# A two-helix minibinder against a bacterial ArsR-type domain

The surface this binder covers is built from helices, with aromatic and leucine side chains across its middle and charged ones toward its edges. It belongs to a bacterial HTH arsR-type domain-containing protein.

Target: MIEQHALQMNSVFHALGDATRRQMLRDLAGGERTVSELAGPFSISLAAASKHIKVLEGAGMIRREVRGRTHHCRLEPAPLASAHEWLGFYERFWTDRLDALEQLLREEDEKTKP

Starting binder, two helices joined by a loop: SKARAERRKAAILELAGKLLGESASEVKKQFGLDDEAFDFVLSYLSSSLMKIVEKRFKEIEEEEAND

Structure prediction before any mutation:
């Protein structure tokens, strides 16, 4: 449904709105990490880090796996790829509009050329 | 022609500003973005559009240099 896709994309964009969550995703691009390892670089409580991780997991951007007593997080790249592709529509739209403007300006310059 | 190049750049900037505003508004409405998500999307769209504008300015400058 269109509404389900919009809600999924809103969750992805919401997750990306926080700088800590963006850095967590960059760290995971470098490899799988435990919850402790993912939280460690930040000056925040483990509870605050866990809340960020739950937001990322809820948006489908990471996957959590339990191995023994530890939780491992790894990046799920598909939602980011979808967001990037969706925003890429605007790049194509802008390019088309700017091309049309420049064509008109060139035609106008040719009519007024000495 | 320096004057024609500057006119083209000004026109591009004006259109880019309108496109950014329209695009950001459409995305906010379509996805019901909260302020945090909207700020991120606006920053992304703005940066992306400015890269496109800068590339076109470079092309215009190269054309003028060959004139």
């Amino acid at each position: 449904m269109i509404e389900q896709h919009a809600l999924q994309m809103n969750s992805v964009f919401h997750a990306l709105g926080d700088a800590t969550r963006r850095q967590m995703l960059r760290d995971l691009a470098g490899g799988e990490r435990t919850v402790s390892e993912l939280a460690g670089p930040f000056s925040i409580s483990l509870a605050a880090a866990s809340k960020h991780i739950k937001v990322l997991e809820g948006a489908g951007m990471i996957r959590r796996e339990v191995r023994g007593r530890t939780h491992h997080c790894r990046l799920e790249p598909a939602p980011l790829a979808s967001a990037h592709e969706w925003l890429g529509f605007y790049e194509r739209f802008w390019t088309d509009r700017l091309d049309a403007l420049e064509q008109l300006l060139r035609e106008e310059d040719e009519k007024t050329k000495p | 022609s320096k004057a024609r190049a500057e006119r083209r750049k000004a026109a591009i900037l004006e259109l880019a500003g309108k496109l950014l505003g329209e695009s950001a508004s459409e995305v906010k409405k379509q996805f019901g973005l909260d302020d945090e998500a909207f700020d991120f999307v606006l920053s992304y769209l703005s940066s992306s559009l400015m890269k496109i504008v800068e590339k076109r300015f470079k092309e215009i400058e190269e054309e003028e240099a060959n004139d």

Every structure and binding change here is computed, not measured. Each mutant is built on, and compared with, the incumbent, the best design so far. Mutated residues belong to the binder, and the residues they touch belong to the target.

## The aromatic patch and the acidic edge

Q: Phe31 in helix 1 packs against target Ala6, Met9, Phe13 and Trp86, and Leu45 in helix 2 against Trp94. Is the interaction likely to be reinforced by methionine in place of Phe31 and alanine in place of Leu45?

A: No, likely undermined. Met31 loses Phe13, while Ala45 still touches Trp94. Thinner hydrophobic packing may be the cost.

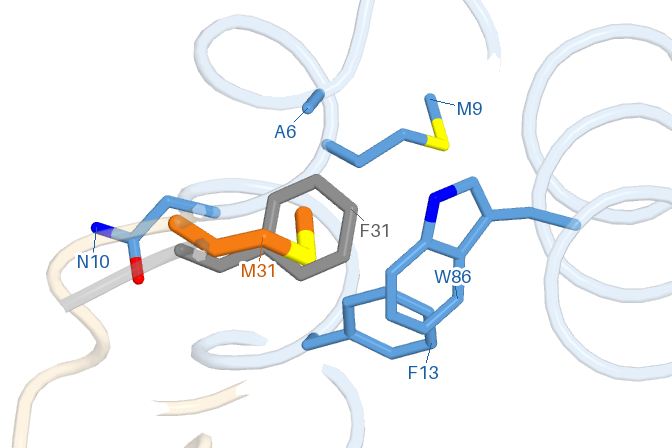
Methionine in place of Phe31 near Met9, Phe13 and Trp86, with the old side chain gray, the new one orange and target residues blue. Each close-up shows one of several predicted models, with close polar atoms joined by dashes; the text goes by what most predictions agree on, which may be fewer bonds.

Q: Leu19 in helix 1 touches Phe93, Trp94 and Arg97. Arg56 in helix 2 contacts Thr95 and Leu98 and forms salt bridges with Asp99 and Glu102. Is the predicted effect of isoleucine in place of Leu19 and glutamine in place of Arg56 positive, negative, or null?

A: Negative. Ile19 trades Phe93 for Leu98, and neutral Gln56 offers hydrogen bonds but no salt bridges. Either change could be responsible.

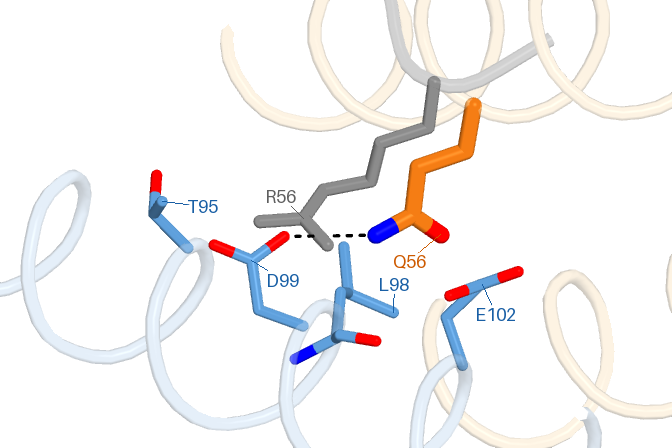
Glutamine in place of Arg56, with Thr95, Leu98, Asp99 and Glu102.

Q: Arg4, early in helix 1, contacts Asp109, Thr112 and Lys113; Ile12 touches Glu102, and Ile52 touches Glu91. What's the modelled outcome of glutamine in place of Arg4 and tyrosines in place of Ile12 and Ile52?

A: A large reduction. Gln4 keeps only Asp109. Both tyrosines reach Leu98, possibly crowding binder Arg56, which loses Leu98 and Asp99.

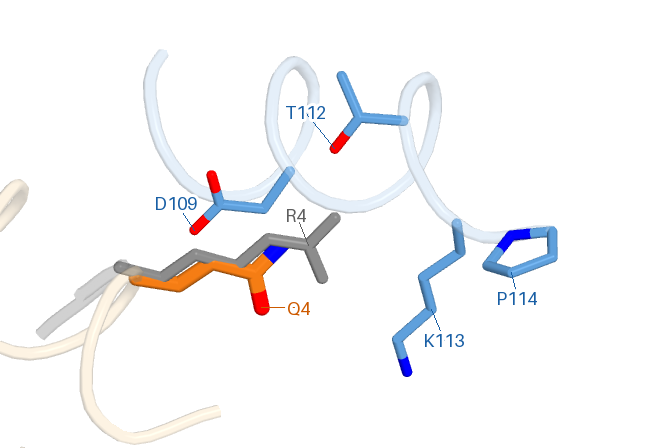
Glutamine in place of Arg4, with Asp109, Thr112 and Lys113.

## Helix 1 and its neighbours

Q: Ile12 rests on Glu102, and Leu15 on Arg97, Leu98 and Leu101. Is the interaction likely to be reinforced by methionine in place of Ile12 and aspartate in place of Leu15?

A: No, likely weakened. Met12 keeps Glu102, but Asp15 retains only Leu101. A short, charged side chain probably covers this leucine patch poorly.

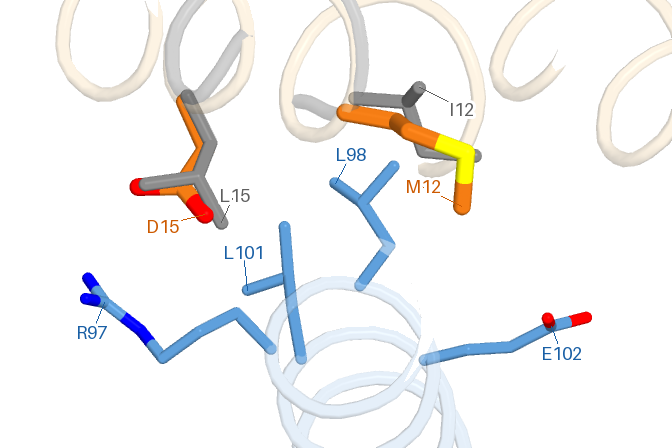
Aspartate in place of Leu15 and methionine in place of Ile12, with Arg97, Leu98, Leu101 and Glu102.

Q: Phe31 lies against Phe13 and Trp86, Tyr44 touches Leu87, and Arg56 pairs with Asp99 and Glu102. What is the expected effect on affinity of isoleucines in place of Phe31 and Tyr44 and asparagine in place of Arg56?

A: Null, so the incumbent stays. Ile31 shifts to Asn10, Ile44 keeps Leu87, and Asn56 hardly reaches the target. Gains elsewhere, including a salt bridge from binder Arg8 to Asp109, may compensate.

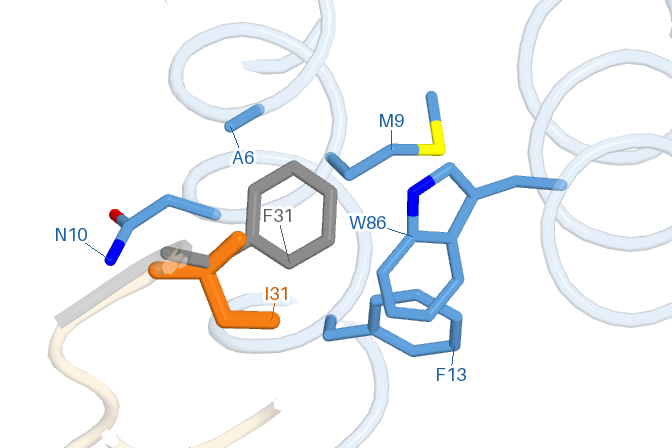
Isoleucine in place of Phe31, with Asn10, Phe13 and Trp86.

Q: Arg4 reaches Asp109, Thr112 and Lys113. Ser23 touches Tyr90 and hydrogen-bonds to Trp94, while Glu36 in helix 2 touches Gly17. What's the predicted outcome of glutamine in place of Arg4, methionine in place of Ser23 and aspartate in place of Glu36?

A: A reduction. Gln4 holds only Asp109, and Asp36 keeps Gly17. Met23 packs on both rings but gives up the hydrogen bond, a plausible contributor.

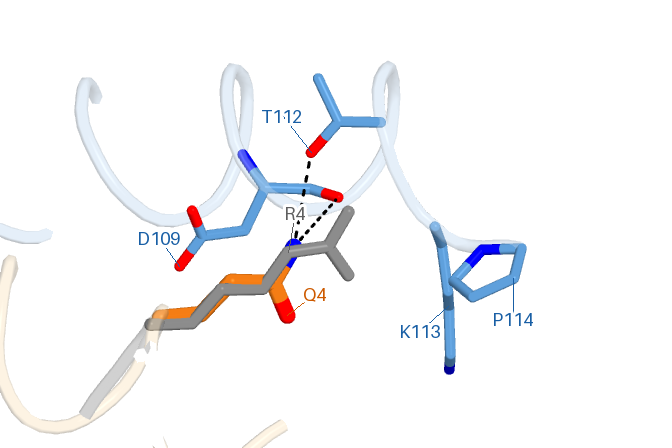
Glutamine in place of Arg4, with Asp109, Thr112 and Lys113.

Q: Arg8 pairs with Glu102 and packs on Leu105, close to the like charge of Arg106. Glu26 grazes Tyr90. Is the interaction likely to be reinforced by tyrosine in place of Arg8 and glutamine in place of Glu26?

A: No, likely left as is. Tyr8 covers Leu105 and Arg106 and hydrogen-bonds to Asp109, while Gln26 bonds to Tyr90. Lost salt bridges may cancel these gains.

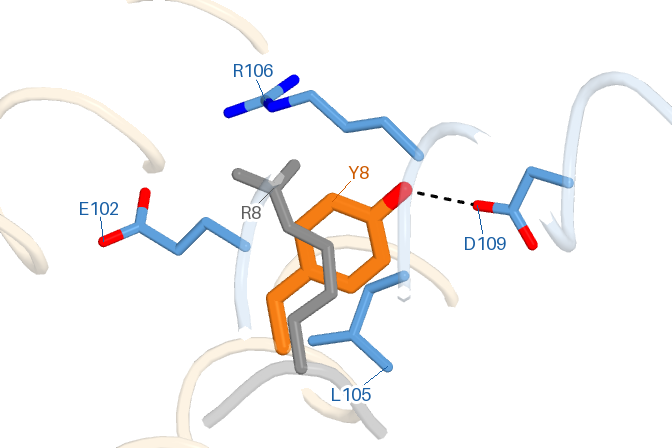
Tyrosine in place of Arg8, with Glu102, Leu105, Arg106 and Asp109.

Q: Leu15 covers Arg97, Leu98 and Leu101, and Ser23 sits against Tyr90 and Trp94. How is affinity predicted to respond to tyrosine in place of Leu15 and isoleucine in place of Ser23?

A: Negatively. Tyr15 loses Leu98, and Ile23 gains Phe93 but cannot hydrogen-bond to Trp94. That bond has now vanished in two losing mutants, which suggests the small hydroxyl suits this spot.

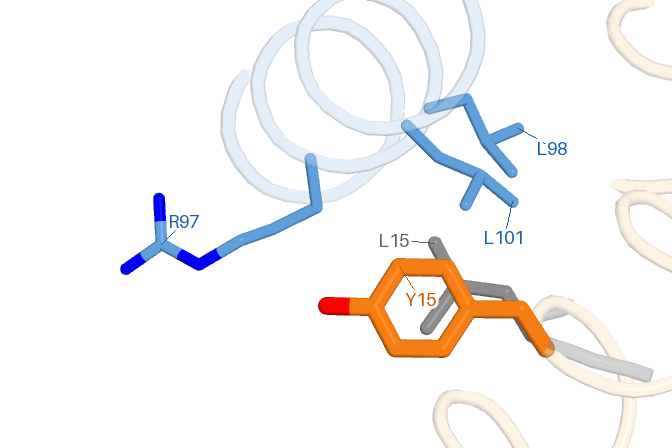
Tyrosine in place of Leu15, with Arg97, Leu98 and Leu101.

Q: Arg8 lies among Glu102, Leu105 and Arg106, and Val27 packs on Trp86 and Tyr90. What's the modelled binding outcome of leucine in place of Arg8 and serine in place of Val27?

A: An improvement, and both mutations enter the incumbent. Leu8 packs on Glu102 and Leu105 without repelling Arg106, and Ser27 hydrogen-bonds to Trp86. Binder Val41 and Leu45 also reach Trp86 now, perhaps because the smaller serine lets the helices settle closer.

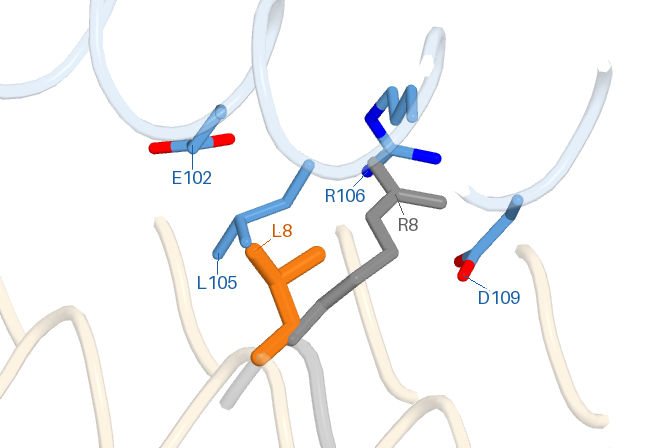
Leucine in place of Arg8, with Glu102, Leu105 and Arg106.

## Around target Trp94 and Leu98

Q: In helix 2, Ser48 touches Trp94, and Ile52 touches Glu91 and Trp94. Is the interaction likely to be reinforced by phenylalanine in place of Ser48 and glutamate in place of Ile52?

A: No, likely undermined. Phe48 spreads over Glu91, Trp94 and Thr95, but Glu52 touches only Thr95. An acid probably suits the neighbourhood of Glu91 poorly, and it leaves Trp94.

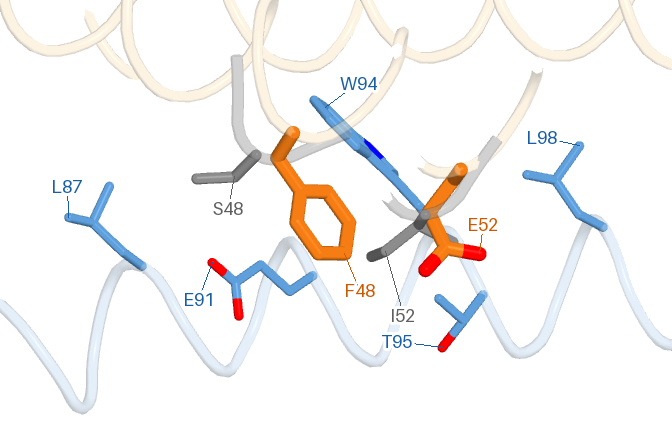
Phenylalanine in place of Ser48 and glutamate in place of Ile52, with Glu91, Trp94 and Thr95.

Q: Leu15 spans Arg97, Leu98 and Leu101, Gln30 brushes Ala6, and Val41 packs on Phe13 and Trp86. What is the predicted effect of isoleucines in place of Leu15 and Val41 and glutamate in place of Gln30?

A: Strongly negative. Ile41 keeps its partners and Glu30 stays peripheral, but Ile15 holds only Leu101. Branching next to the backbone may shorten its reach.

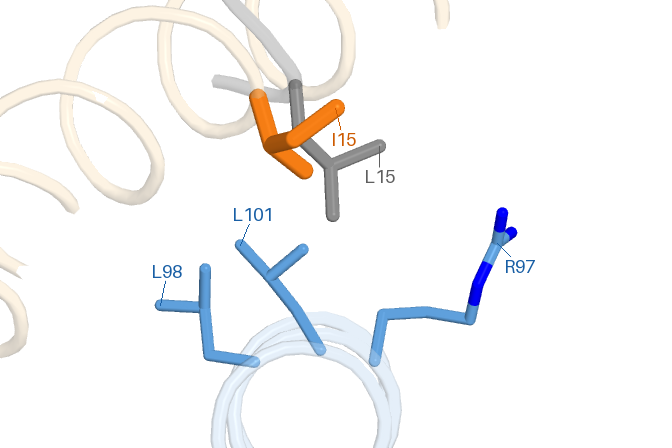
Isoleucine in place of Leu15, with Arg97, Leu98 and Leu101.

Q: Arg4 touches Asp109 and Lys113, and Leu19 touches Phe93, Trp94 and Arg97. What's the expected outcome of lysine in place of Arg4 and isoleucine in place of Leu19?

A: A large reduction. Lys4 keeps only Asp109, and Ile19 only Trp94. Both mutants carrying Ile19 lose Phe93, so leucine's shape probably matters.

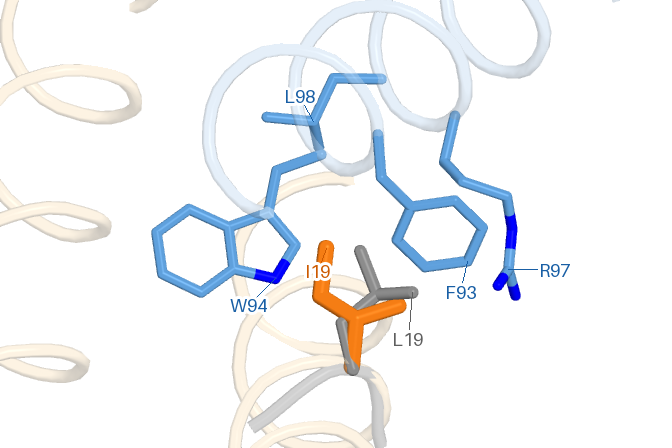
Isoleucine in place of Leu19, with Phe93, Trp94 and Arg97.

## The loop and the tip of helix 1

Q: Loop residue Asp34 hydrogen-bonds to Asn10; in helix 2, Ala37 touches Phe13 and His14, and Leu49 touches Trp94. Is the interaction likely to be reinforced by glutamate in place of Asp34, phenylalanine in place of Ala37 and isoleucine in place of Leu49?

A: No, likely badly undermined. No reliable bound arrangement emerges, so the new contacts are unknown. A ring may simply not fit where alanine sits.

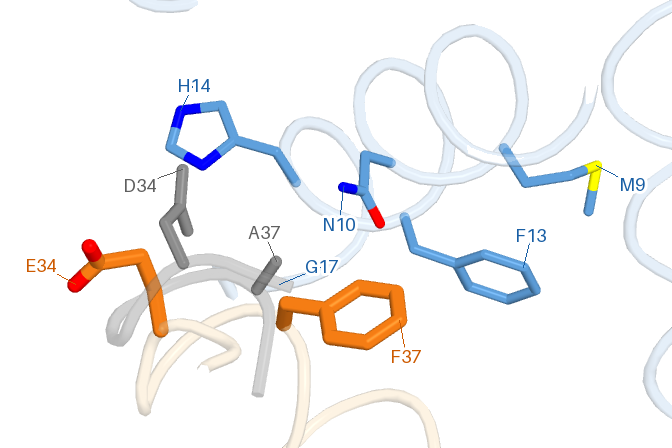
Phenylalanine in place of Ala37 and glutamate in place of Asp34, with Asn10, Phe13 and His14.

Q: Arg4 lies by Asp109 and the similarly charged Lys113, and Leu15 covers Arg97, Leu98 and Leu101. Is the computed effect of glutamate in place of Arg4 and phenylalanine in place of Leu15 positive, negative, or null?

A: Null. Glu4 pairs with Lys113 but faces Asp109, exchanging one repulsion for another. Phe15 keeps Arg97 and Leu101 while binder Leu19 picks up Leu98, apparently preserving the packing.

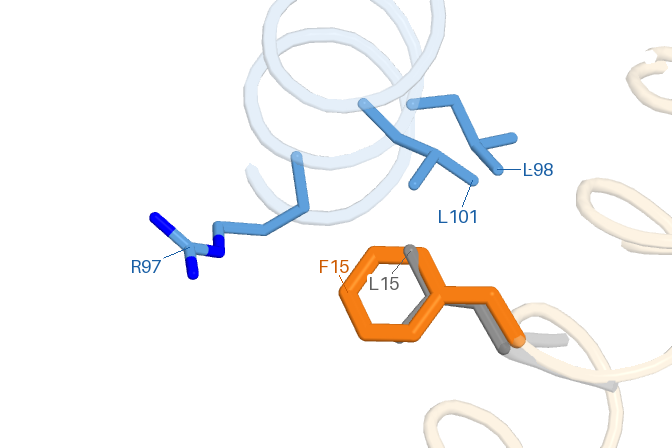
Phenylalanine in place of Leu15, with Arg97, Leu98 and Leu101.

Q: Arg4 touches Asp109 and Lys113, while Glu22 in helix 1 has no steady partner. What's the predicted outcome of serine in place of Arg4 and tyrosine in place of Glu22?

A: No meaningful shift. Ser4 hydrogen-bonds to Asp109, and Tyr22 reaches Phe93. Position 4 seems tolerant, which points to the accompanying mutations in its earlier losses.

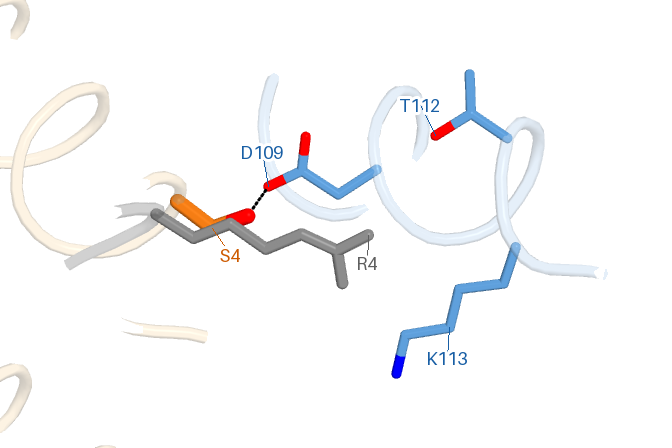
Serine in place of Arg4, with Asp109, Thr112 and Lys113.

Q: Arg7 pairs with Asp109, Glu26 grazes Tyr90, and Ala37 sits against Phe13 and His14. Is the interaction likely to be reinforced by tyrosine in place of Arg7, aspartate in place of Glu26 and asparagine in place of Ala37?

A: No, likely severely weakened. The complex cannot be modelled with confidence. Enlarging Ala37 is again a suspect, though not tested alone.

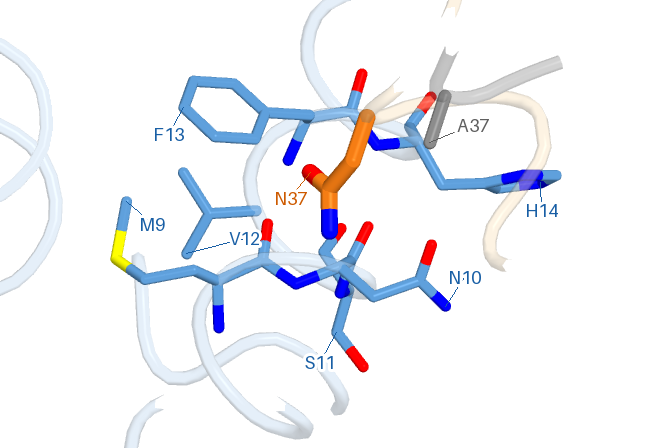
Asparagine in place of Ala37, laid onto the incumbent's pose, with Asn10, Phe13 and His14.

## Target Phe13 to Gly17, and the flanks

Q: In helix 2, Phe40 packs on Phe13, Leu16 and Gly17, and Glu63 pairs with Arg106. What is the expected effect of tryptophan in place of Phe40 and leucine in place of Glu63?

A: Strongly negative. Trp40 exchanges Phe13 for Arg22, and Leu63 gives up the salt bridge. The binder's loop also loses contacts with Asn10, perhaps displaced by the larger ring.

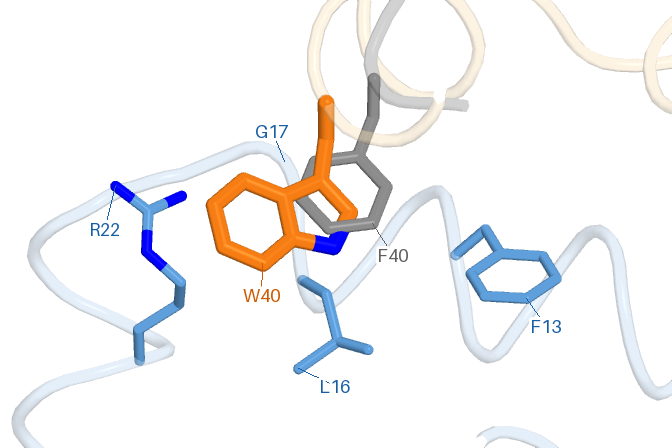
Tryptophan in place of Phe40, with Phe13, Leu16, Gly17 and Arg22.

Q: Ser27 bonds to Trp86, Phe40 covers Phe13, Leu16 and Gly17, and Leu49 touches Trp94. What's the modelled outcome of aspartate in place of Ser27, arginine in place of Phe40 and histidine in place of Leu49?

A: A large reduction, with no trustworthy placement of the binder. Charged and polar groups are probably costly to bury against these hydrophobic residues.

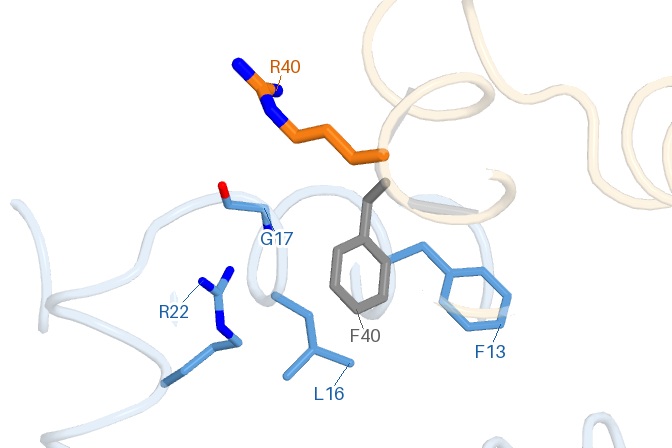
Arginine in place of Phe40, laid onto the incumbent's pose, with Phe13, Leu16, Gly17 and Arg22.

Q: Leu15 covers Arg97, Leu98 and Leu101, Glu26 skims Tyr90, and Glu36 hydrogen-bonds to His14. Is the interaction likely to be reinforced by tyrosine in place of Leu15, histidine in place of Glu26 and valine in place of Glu36?

A: Yes, likely reinforced, and all three are kept. Tyr15 hydrogen-bonds to Arg97 and packs on Leu101, His26 bonds to Tyr90, Val36 packs on His14, and binder Leu19 takes over Leu98. The new hydrogen bonds may help, but no mutation can claim sole credit: Tyr15 lost earlier alongside Ile23, without its bond to Arg97.

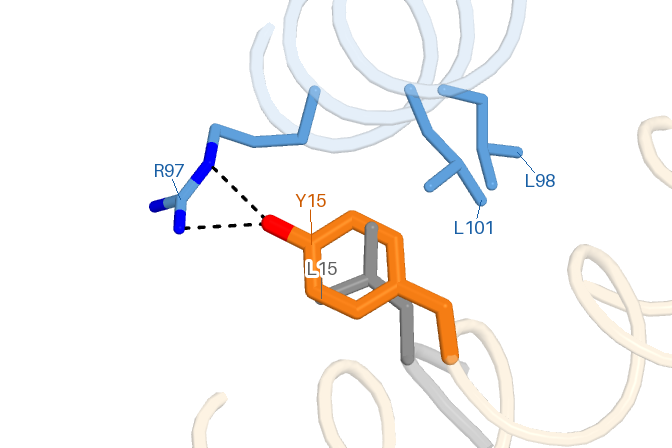
Tyrosine in place of Leu15, with Arg97, Leu98 and Leu101.

## What the target wants

The best design carries Leu8, Tyr15, His26, Ser27 and Val36. Its interface is confidently modelled, and it is predicted to bind far better than the start.

Final binder: SKARAERLKAAILEYAGKLLGESASHSKKQFGLDDVAFDFVLSYLSSSLMKIVEKRFKEIEEEEAND

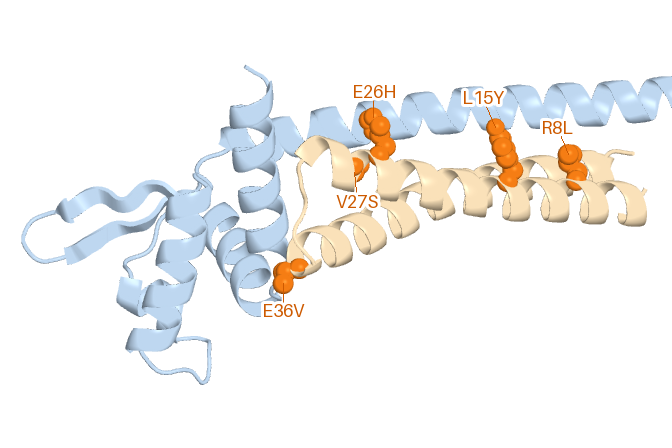
The final complex, target pale blue and binder pale orange, with side chains that differ from the start as orange spheres.

Read with the caution that mutations came in groups, the predictions favor hydrophobic cover for the target's aromatic residues: binder Leu19, Leu45, Leu49 and Ile52 around Trp94, and Phe31, Phe40 and Val41 around Phe13. They favor small side chains at binder positions 23, 27 and 37, with serines hydrogen-bonding to Trp94 and Trp86 and alanine against Phe13.

Toward the edges, they favor leucine at binder position 8, leucine or an aromatic ring at 15, and a hydrogen-bonding partner for Tyr90 at 26. Binder Arg56 and Glu63 supply complementary charges, although Arg56 can be lost in one combination without a predicted cost, and position 4 accepts varied chemistry.

The predictions disfavor isoleucine at binder positions 15 and 19, bulk at 23 and 37, tryptophan at 40, and charges at 15, 27, 40 and 52.